# Substitutions in an antibody Fv modelled against Lachnellula cysteine dioxygenase

The starting design was an antibody Fv positioned against a largely hydrophobic, strand-rich surface of cysteine dioxygenase from Lachnellula. All structures and binding changes were computational predictions, and none was confirmed by measurement.

Target sequence (possibly a single domain): MKSYTSDPAHWSRFAHIDPSKQYTRNLVYSVPGVFNLLLLVWNPGKESPVHDHADAHCLMKIMKGSLVESRFAIPSRPGEQGPLLQTARKEFGSDQVTYMADVLGLHAISNPHPTEHAMSLHLYTPPNAALRGCNVYDMRNGEVRHVRQDMYDSVGGRVGM

Starting design: VH: QVQLQQPGAELVKPGASVKLSCKASGYTSFVSTMNWVKQRPGQGLEWIGNILVTFGGANYNEKFKRKATLTVDTSSSTAYMQLSSLTSDDSAVYYCVRWVYLEPFKSYWGQGTLVTVSA VL: DIVMTQAAPSVSVTPGESVSISCRSSKSVLSEFGFSELYWFLQRPGQSPQLLIYRVSNRASGVPDRFSGSGSGTAFTLRISRVEAEDVGVYYCLQASVLPWTFGAGTKLELK

Computed backbone of the complex, before any changes:
């Protein structure tokens, strides 16, 4: 079903490209305490780390191009070491949607296209990662580090916020 | 384009509970909330809380967090508010209000349900 | 909680003339987007509220251009020019920047 969010013309003003990064995080709209809406622009061949969602729900919709989601189990034993267990891998094309939350595990997103950008729209609720950050995982050994998620490449279409 | 249908009235006894419905018709929206607003007779408006229609995540005004429970049934496009342990202070009109946040902002109001708590 | 104050509980205006309705917040309602999350609603007698103005100054769809909103910081104004009989009702401001969202107490517009 087409909706307001399916029309690329509605999103182009938020789509900031920065070739020095894996992807840009563009805050489209925020309702404090309720949700954050981000547009991510993925440079060709680039990827996110394997990460959790800080006890929040994440809905991801592909706006342009294709993205691959790889899912991983959260290490269930304290002190467990070794490679993360991949539990799924799926490619998503334009207008397809995927859902993630910590009860479902970890994921990483990649743009496998060698020359074209991809875009995805992300709804986070509640917006915990913006307040508390989230954890990223080393895929090879399962080591965890905490990262901030309160920095954006643009806010409401404006760079330098 | 969104229409919200609420029952017109509910008569309930003190101490009971009531579950108010709000059926949405029209378009579906990726980014919208269903809000609930209380208005006692001759008085102003009070925000009770909201629920994100896609996932059912609810936020409450602390004043109502022990009084109201918000849910959605996405298969029937119906939002619900349950009010518990009713007293005469709960006698009011209760509106459901759908907010659609992306340009242009839209606010759709139901006609309201009059809840009367009477012995 | 942010307190929204509408100092005038009512205003009277002669048809065809203009009126302003004030709303003040106890704290800033500015979002991280640089918008003030300030909204105006009209409740006509016997009706549900309807949106007039969103984010300080944007008219909702179908609202005549004789309605305008302005303000910044913590002080906001709804202006109604060429007042008509259909404008009679209670005007509420709302902040939606900080949970819980809070309404002003309302300002009733009456015709002289």
């Amino acid at each position: 079903m087409k909706s307001y969010t399916s029309d690329p013309a509605h999103w182009s003003r938020f789509a900031h490209i920065d070739p020095s990064k894996q992807y840009t995080r563009n805050l489209v709209y925020s309702v404090p305490g309720v949700f954050n809406l981000l547009l991510l622009v993925w440079n060709p061949g680039k990827e996110s780390p394997v990460h959790d969602h800080a006890d929040a729900h994440c809905l991801m919709k592909i706006m342009k191009g294709s993205l691959v989601e790889s899912r991983f189990a959260i290490p269930s034993r304290p002190g467990e070491q070794g490679p993360l267990l991949q539990t799924a891998r799926k490619e998503f094309g334009s207008d397809q949607v995927t859902y993630m939350a910590d009860v479902l595990g970890l994921h990483a997103i990649s743009n496998p296209h060698p020359t074209e950008h991809a875009m995805s729209l992300h709804l986070y609720t509640p917006p915990n990662a913006a307040l508390r950050g989230c954890n990223v995982y080393d895929m090879r050994n399962g080591e965890v580090r905490h990262v901030r998620q309160d920095m954006y490449d643009s806010v409401g279409g404006r760079v330098g916020m | 384009q969104v229409q919200l249908q609420q029952p017109g009235a509910e008569l309930v006894k003190p101490g009971a509970s009531v579950k108010l419905s709000c059926k949405a018709s029209g378009y579906t929206s990726f980014v919208s909330t269903m809000n609930w607003v209380k208005q006692r007779p001759g008085q102003g408006l009070e925000w009770i809380g909201n629920i994100l229609v896609t996932f059912g995540g609810a936020n409450y005004n602390e004043k109502f967090k022990r009084k109201a429970t918000l849910t959605v049934d996405t298969s029937s496009s119906t939002a619900y508010m349950q009010l518990s342990s009713l007293t005469s202070d709960d006698s009011a009109v209760y509106y459901c209000v759908r907010w659609v946040y992306l340009e242009p902002f839209k606010s759709y109001w139901g006609q309201g349900t009059l809840v009367t708590v009477s012995a | 909680d942010i307190v929204m104050t509408q100092a005038a509980p009512s205003v009277s205006v002669t048809p065809g003339e203009s009126v302003s309705i004030s709303c003040r917040s106890s704290k800033s309602v500015l979002s991280e987007f640089g918008f003030s999350e300030l909204y105006w609603f009209l409740q006509r007698p016997g009706q549900s509220p309807q949106l007039l103005i969103y984010r300080v100054s944007n008219r909702a769809s179908g609202v005549p251009d004789r309605f305008s909103g302005s303000g910044s910081g913590t002080a906001f104004t709804l202006r109604i020019s060429r007042v008509e009989a259909e404008d009679v009702g209670v005007y509420y401001c709302l902040q939606a920047s900080v949970l819980p969202w809070t309404f002003g107490a309302g300002t009733k517009l009456e015709l002289k």

H: and L: mark the binder's heavy and light chains, and unprefixed residues belong to the target. Numbering is sequential along each chain.

In CDR-H3, H:Tyr101 lay against Tyr29, Val31 and Phe35, H:Leu102 met Tyr4, Trp11 and Leu37, and H:Glu103 formed a salt bridge with Arg13. H:Phe30 and H:Phe55 shared a patch around Leu59 and Leu123, while H:Val31 and H:Leu52 adjoined Phe35. L:Phe33 covered the stretch from Leu27 to Ser30, and L:Glu37 and L:Arg55 hydrogen-bonded to Tyr29. Each mutant was built from and compared with the working design, the best obtained up to that point.

## H:p.Tyr101Arg

Under H:p.Tyr101Arg, the interface was predicted to become far weaker. The mutant could not be placed reliably on the target. The tyrosine had rested on Tyr29, Val31 and Phe35, a nonpolar cluster that probably offered little compensation for burying a charge. The starting design was retained.

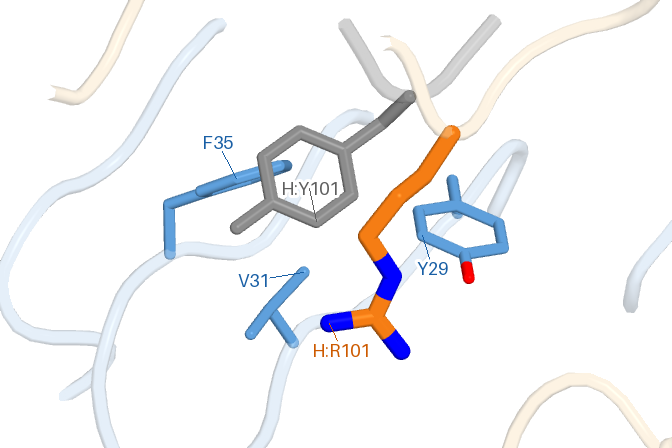
H:p.Tyr101Arg overlaid on the earlier pose near Tyr29, Val31 and Phe35, with the old side chain gray, the new one orange and target residues blue. These views use one predicted model apiece and draw its polar contacts as dashes; the discussion ignores those that don't recur across predictions.

## H:p.Tyr101Met, H:p.Glu103Val and L:p.Ser97Ile

One would expect this mutant to bind about as tightly as the working design. H:Met101 kept the tyrosine's partners, suggesting that a flexible hydrophobic chain could replace the ring. H:Val103 lost the Arg13 salt bridge, and L:Ile97 in CDR-L3 grazed Pro32 as serine had. H:Val31 also lost Phe35, and H:Leu102 lost Tyr4 and Leu37. The salt bridge appeared dispensable in this combination, which was not carried forward.

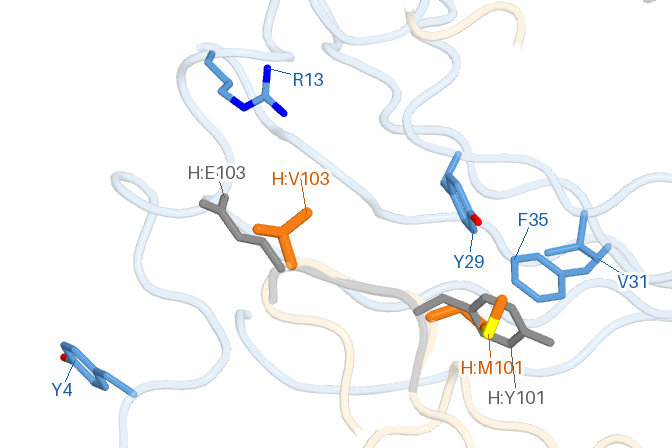
H:p.Tyr101Met and H:p.Glu103Val with Tyr4, Arg13, Tyr29, Val31 and Phe35.

## H:p.Phe55Met, L:p.Arg55Leu and L:p.Leu99Arg

In the model, these substitutions left the binder much less adherent to the target. No dependable pose emerged. They removed the CDR-H2 ring from Leu59, Tyr99, Leu123 and Thr125, eliminated a CDR-L2 hydrogen bond to Tyr29, and introduced a charge where L:Leu99 had met Val34. Any of these could have contributed, and all were discarded.

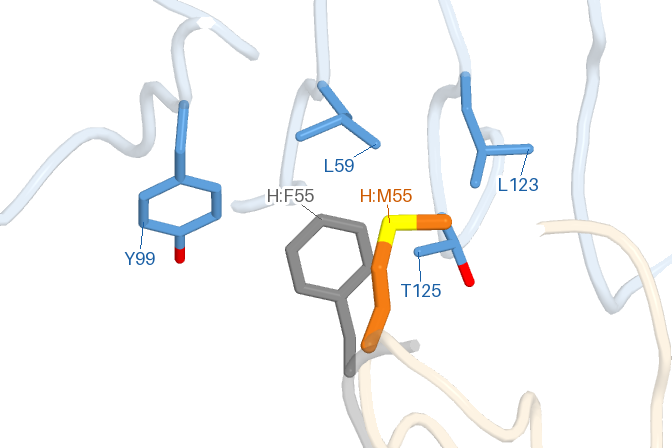
H:p.Phe55Met overlaid on the earlier pose near Leu59, Tyr99, Leu123 and Thr125.

## H:p.Tyr101Leu

The predicted verdict on H:p.Tyr101Leu was a severely impaired binder. Its position on the target was uncertain, and it was dropped. Hydrophobicity alone therefore seemed insufficient here. Branched leucine may have been unable to span Tyr29, Val31 and Phe35 as tyrosine and the longer methionine had.

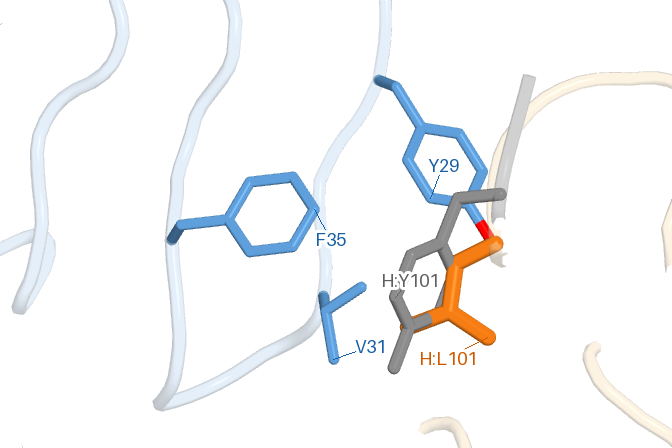
H:p.Tyr101Leu with Tyr29, Val31 and Phe35.

## H:p.Asn59Asp, H:p.Tyr101Leu and L:p.Arg55Pro

With these substitutions, a far weaker interface was predicted. Again no reliable pose was found. H:Asn59 in CDR-H2 had only brushed Gly33 and Val34, whereas proline could not reproduce the L:Arg55 hydrogen bond to Tyr29. Since H:p.Tyr101Leu had been damaging alone, the effects of the other two remained unknown. The working design was unchanged.

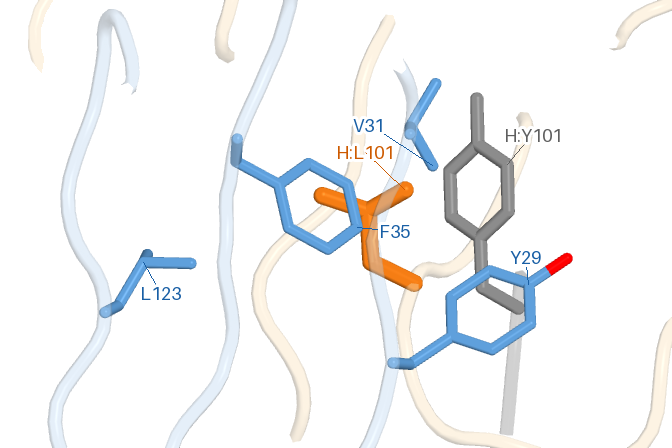
H:p.Tyr101Leu overlaid on the earlier pose near Tyr29, Val31, Phe35 and Leu123.

## L:p.Phe33Trp

The L:p.Phe33Trp mutant was expected to bind about as well as the working design. Phenylalanine at this CDR-L1 position had contacted Leu27, Val28, Tyr29, Ser30 and Gly156. Tryptophan kept Leu27 but exchanged the rest for Tyr152 and Val155. The larger ring apparently traded one surface for another without net benefit, and it was not adopted.

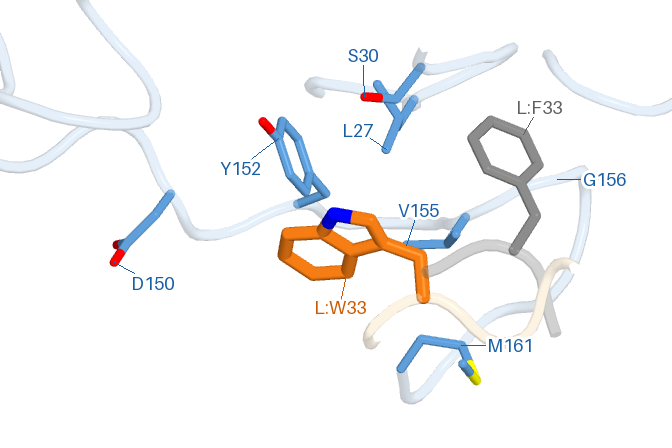
L:p.Phe33Trp with nearby residues including Leu27, Ser30, Tyr152 and Val155.

## L:p.Phe33Leu

L:p.Phe33Leu made the modelled binder adhere more strongly. Leucine gave up Val28, Ser30 and Gly156 but stayed against Leu27 and Tyr29, and its backbone gained a hydrogen bond to Arg158. The smaller side chain may have let the loop settle within reach of Arg158 while preserving nonpolar packing. This mutant became the working design.

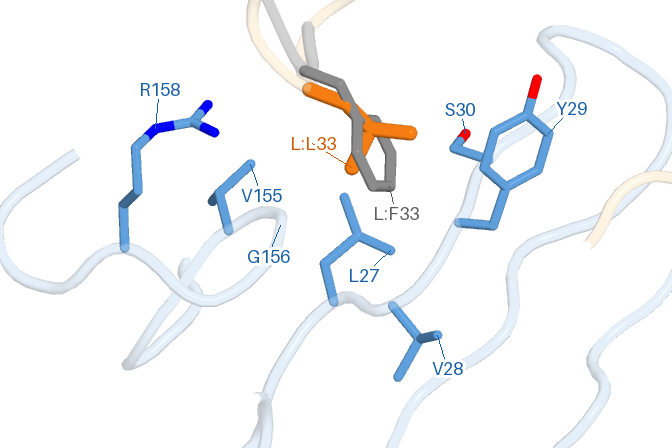
L:p.Phe33Leu with nearby residues including Leu27, Tyr29, Ser30 and Arg158.

## H:p.Phe55Tyr

H:p.Phe55Tyr was predicted to give a roughly equivalent binder. In the working design, phenylalanine contacted His57, Leu59, Tyr99 and Thr125. Tyrosine added a hydrogen bond to His57 but lost Leu59 and Tyr99, while H:Phe30 lost Leu123 and H:Val31 lost Leu37. The polar gain plausibly just offset the lost packing, and phenylalanine was kept.

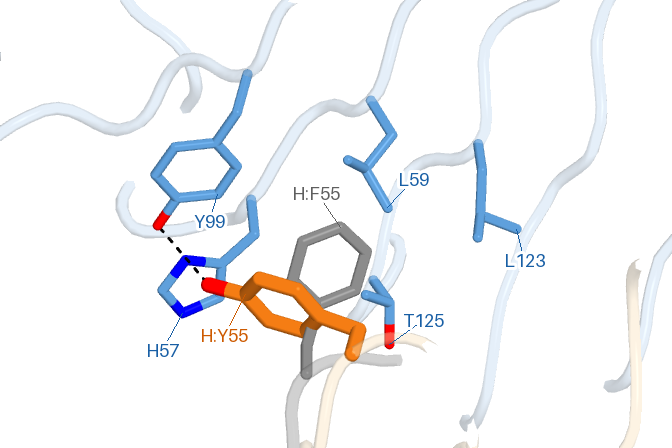
H:p.Phe55Tyr with His57, Leu59, Tyr99, Leu123 and Thr125.

## H:p.Phe30Arg, H:p.Val31Ile and H:p.Ala58Thr

Under these substitutions, the computed interface became stronger. In CDR-H1, H:Phe30 had touched Met1, Thr5, Leu59, Leu121 and Leu123, yet arginine made no persistent contact. H:Ile31 retained Phe35 and Leu37, perhaps filling that space more fully than valine. Neither alanine nor threonine at H:58 engaged the target consistently. Elsewhere, L:Glu32 left Leu27 to pack against and hydrogen-bond with Tyr152, and L:Phe35 lost Tyr29.

These contacts did not readily explain the gain, and no single substitution could be credited. All three were carried forward.

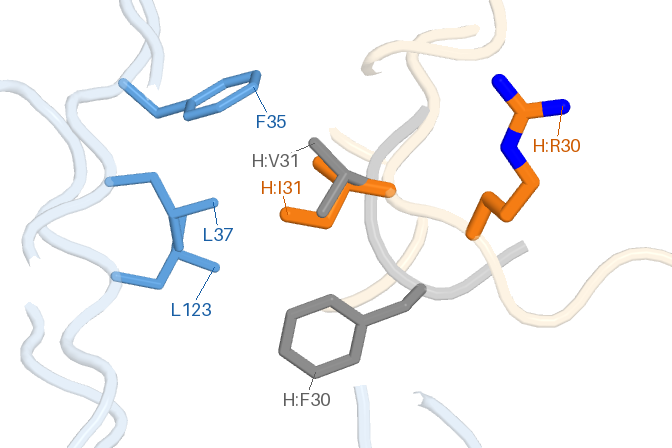
H:p.Phe30Arg and H:p.Val31Ile near Phe35, Leu37 and Leu123, with the old binder overlaid on the new pose.

## H:p.Thr54Val, H:p.Phe55Leu and L:p.Ser97Gly

One would expect this mutant to bind more tightly than the working design. H:Val54 lightly touched Leu59 and Leu123, where threonine had made no lasting contact. H:Leu55 kept Leu59 and Tyr99 but released His57 and Thr125. L:Gly97, like serine, only skimmed Pro32. L:Ser31 gained contact with Pro32, and L:Trp101 lost Val31.

The adjacent aliphatic residues may have fitted the leucine-rich patch better, although their effects were not isolated. All three substitutions entered the working design.

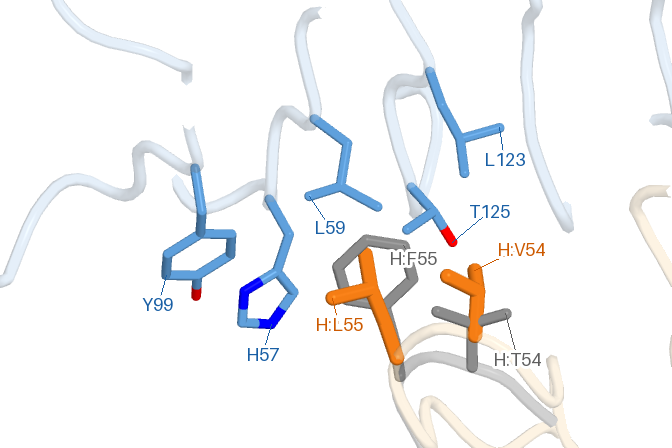
H:p.Phe55Leu and H:p.Thr54Val with His57, Leu59, Tyr99, Leu123 and Thr125.

## L:p.Leu33Asn

In the model, L:p.Leu33Asn greatly reduced adhesion to the target. Leucine had by then contacted Leu27, Tyr29 and Ser30, with its backbone bonded to Arg158. Asparagine kept Leu27 and Ser30 and hydrogen-bonded to the latter, but lost Tyr29 and Arg158. New contacts of H:Leu55 with Thr125 and L:Trp101 with Val31 did not compensate. Because the two side chains are similar in size, polarity was the likely problem. Leucine was retained.

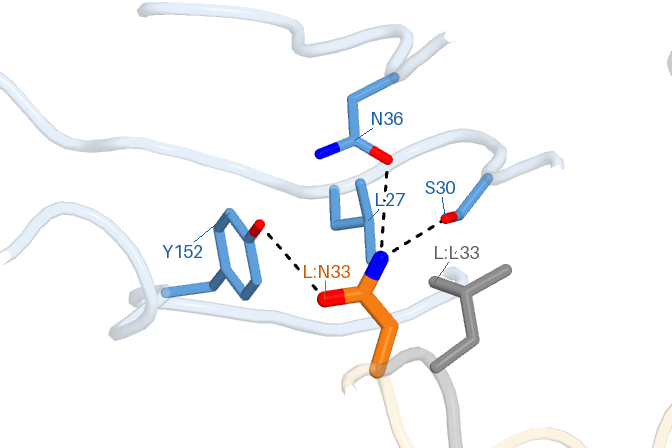
L:p.Leu33Asn near Leu27, Ser30, Asn36 and Tyr152, with the old binder overlaid on the new pose.

## L:p.Leu33Ser

The prediction for L:p.Leu33Ser was a greatly impaired binder. Serine kept Tyr29 and formed a backbone hydrogen bond to Ser30, but lost Leu27 and Arg158. L:Ser31 and L:Glu37 also left Pro32, and L:Glu32 lost a hydrogen bond to Asn36. Although H:Leu52 gained Val34 and H:Leu55 gained His57 and Thr125, the mutant was discarded. A hydrophobic side chain at L:33 appeared to steady the surrounding loop.

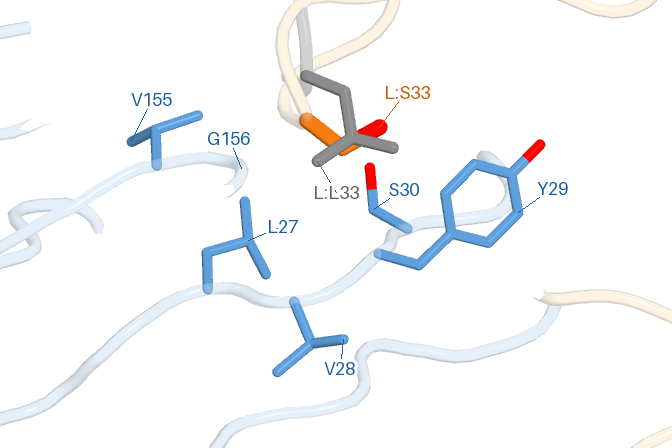
L:p.Leu33Ser with nearby residues including Leu27, Val28, Tyr29 and Ser30.

## H:p.Tyr101Phe, L:p.Arg55Asp and L:p.Leu99Asn

With these substitutions, the interface was predicted to weaken sharply. No trustworthy pose was obtained. Phenylalanine preserved the ring that had met Tyr29, Val31 and Phe35 but lacked its hydroxyl. Aspartate reversed the charge of L:Arg55, which had lain against Tyr29 and bonded to the Ser30 backbone, and asparagine replaced a nonpolar contact with Gly33 and Val34. The light-chain changes were chemically more drastic, but the cause was not isolated. None was kept.

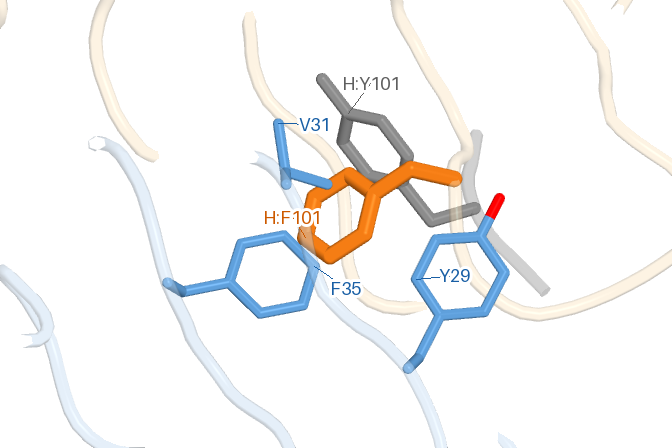
H:p.Tyr101Phe overlaid on the earlier pose near Tyr29, Val31 and Phe35.

## H:p.Leu52Glu, H:p.Leu102Gln and H:p.Phe105Met

This mutant was expected to bind far more weakly than the working design. Its placement could not be established. H:Leu52 had rested on Phe35 and Thr125, and H:Leu102 on Tyr4, Tyr29 and Leu37, whereas H:Phe105 in CDR-H3 had merely grazed Tyr29. Placing charged and polar groups against largely nonpolar surfaces was a plausible cause. The working design was retained.

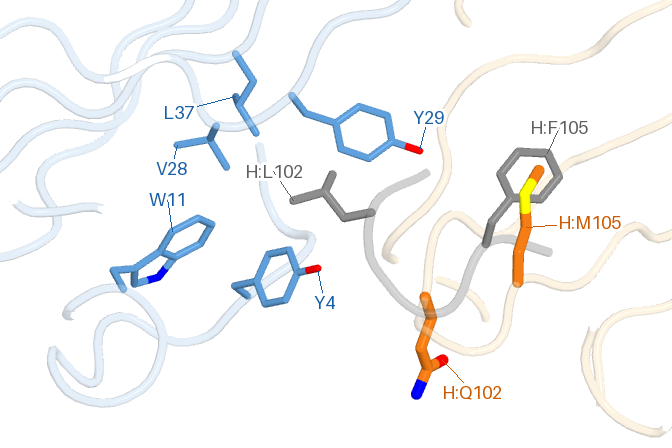
H:p.Leu102Gln and H:p.Phe105Met overlaid on the earlier pose near Tyr4, Trp11, Val28, Tyr29 and Leu37.

## Final design

The best design carried H:p.Phe30Arg, H:p.Val31Ile, H:p.Thr54Val, H:p.Phe55Leu, H:p.Ala58Thr, L:p.Phe33Leu and L:p.Ser97Gly. It was predicted to bind far better than the starting design, with a confidently modelled interface.

Final sequence: VH: QVQLQQPGAELVKPGASVKLSCKASGYTSRISTMNWVKQRPGQGLEWIGNILVVLGGTNYNEKFKRKATLTVDTSSSTAYMQLSSLTSDDSAVYYCVRWVYLEPFKSYWGQGTLVTVSA VL: DIVMTQAAPSVSVTPGESVSISCRSSKSVLSELGFSELYWFLQRPGQSPQLLIYRVSNRASGVPDRFSGSGSGTAFTLRISRVEAEDVGVYYCLQAGVLPWTFGAGTKLELK

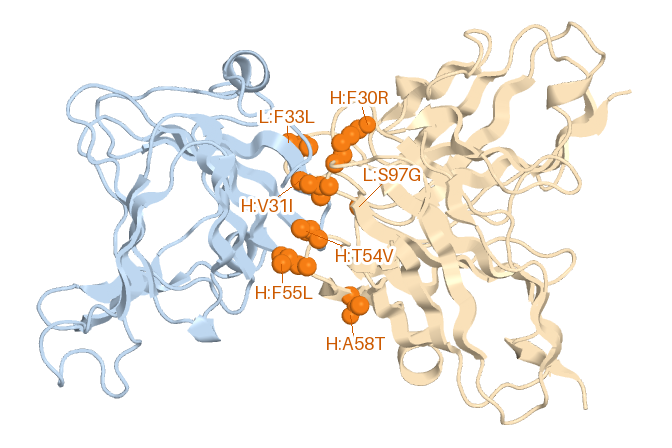
The final complex, with the target pale blue, the binder pale orange and side chains that differ from the start as orange spheres.

## What the predictions favored

The predictions favored hydrophobic coverage of the surface around Tyr29, Val31, Phe35 and Leu37. H:Tyr101 sat at its centre, where methionine was tolerated in one combination but leucine and arginine were not. H:Ile31, H:Leu52 and H:Leu102 supplied the surrounding aliphatic packing. At L:33, leucine against Leu27 and Tyr29 was preferred to either aromatic residue tested. H:Val54 and H:Leu55 suited the Leu59 patch, although that evidence came from a combined mutant.

Hydrogen bonds bordered this core, linking H:Ser29 to Lys2 and Ser3, L:Glu32 to Asn36 and Tyr152, L:Arg55 to the Ser30 backbone, and the L:Leu33 backbone to Arg158. The Arg13 salt bridge and the ring at H:30 appeared dispensable.

The clearest changes to avoid were polar residues at L:33 and arginine or leucine at H:101. The predictions also favored retaining L:Arg55, L:Leu99, H:Leu52 and H:Leu102, since every mutant that replaced one fared far worse, though always alongside other substitutions.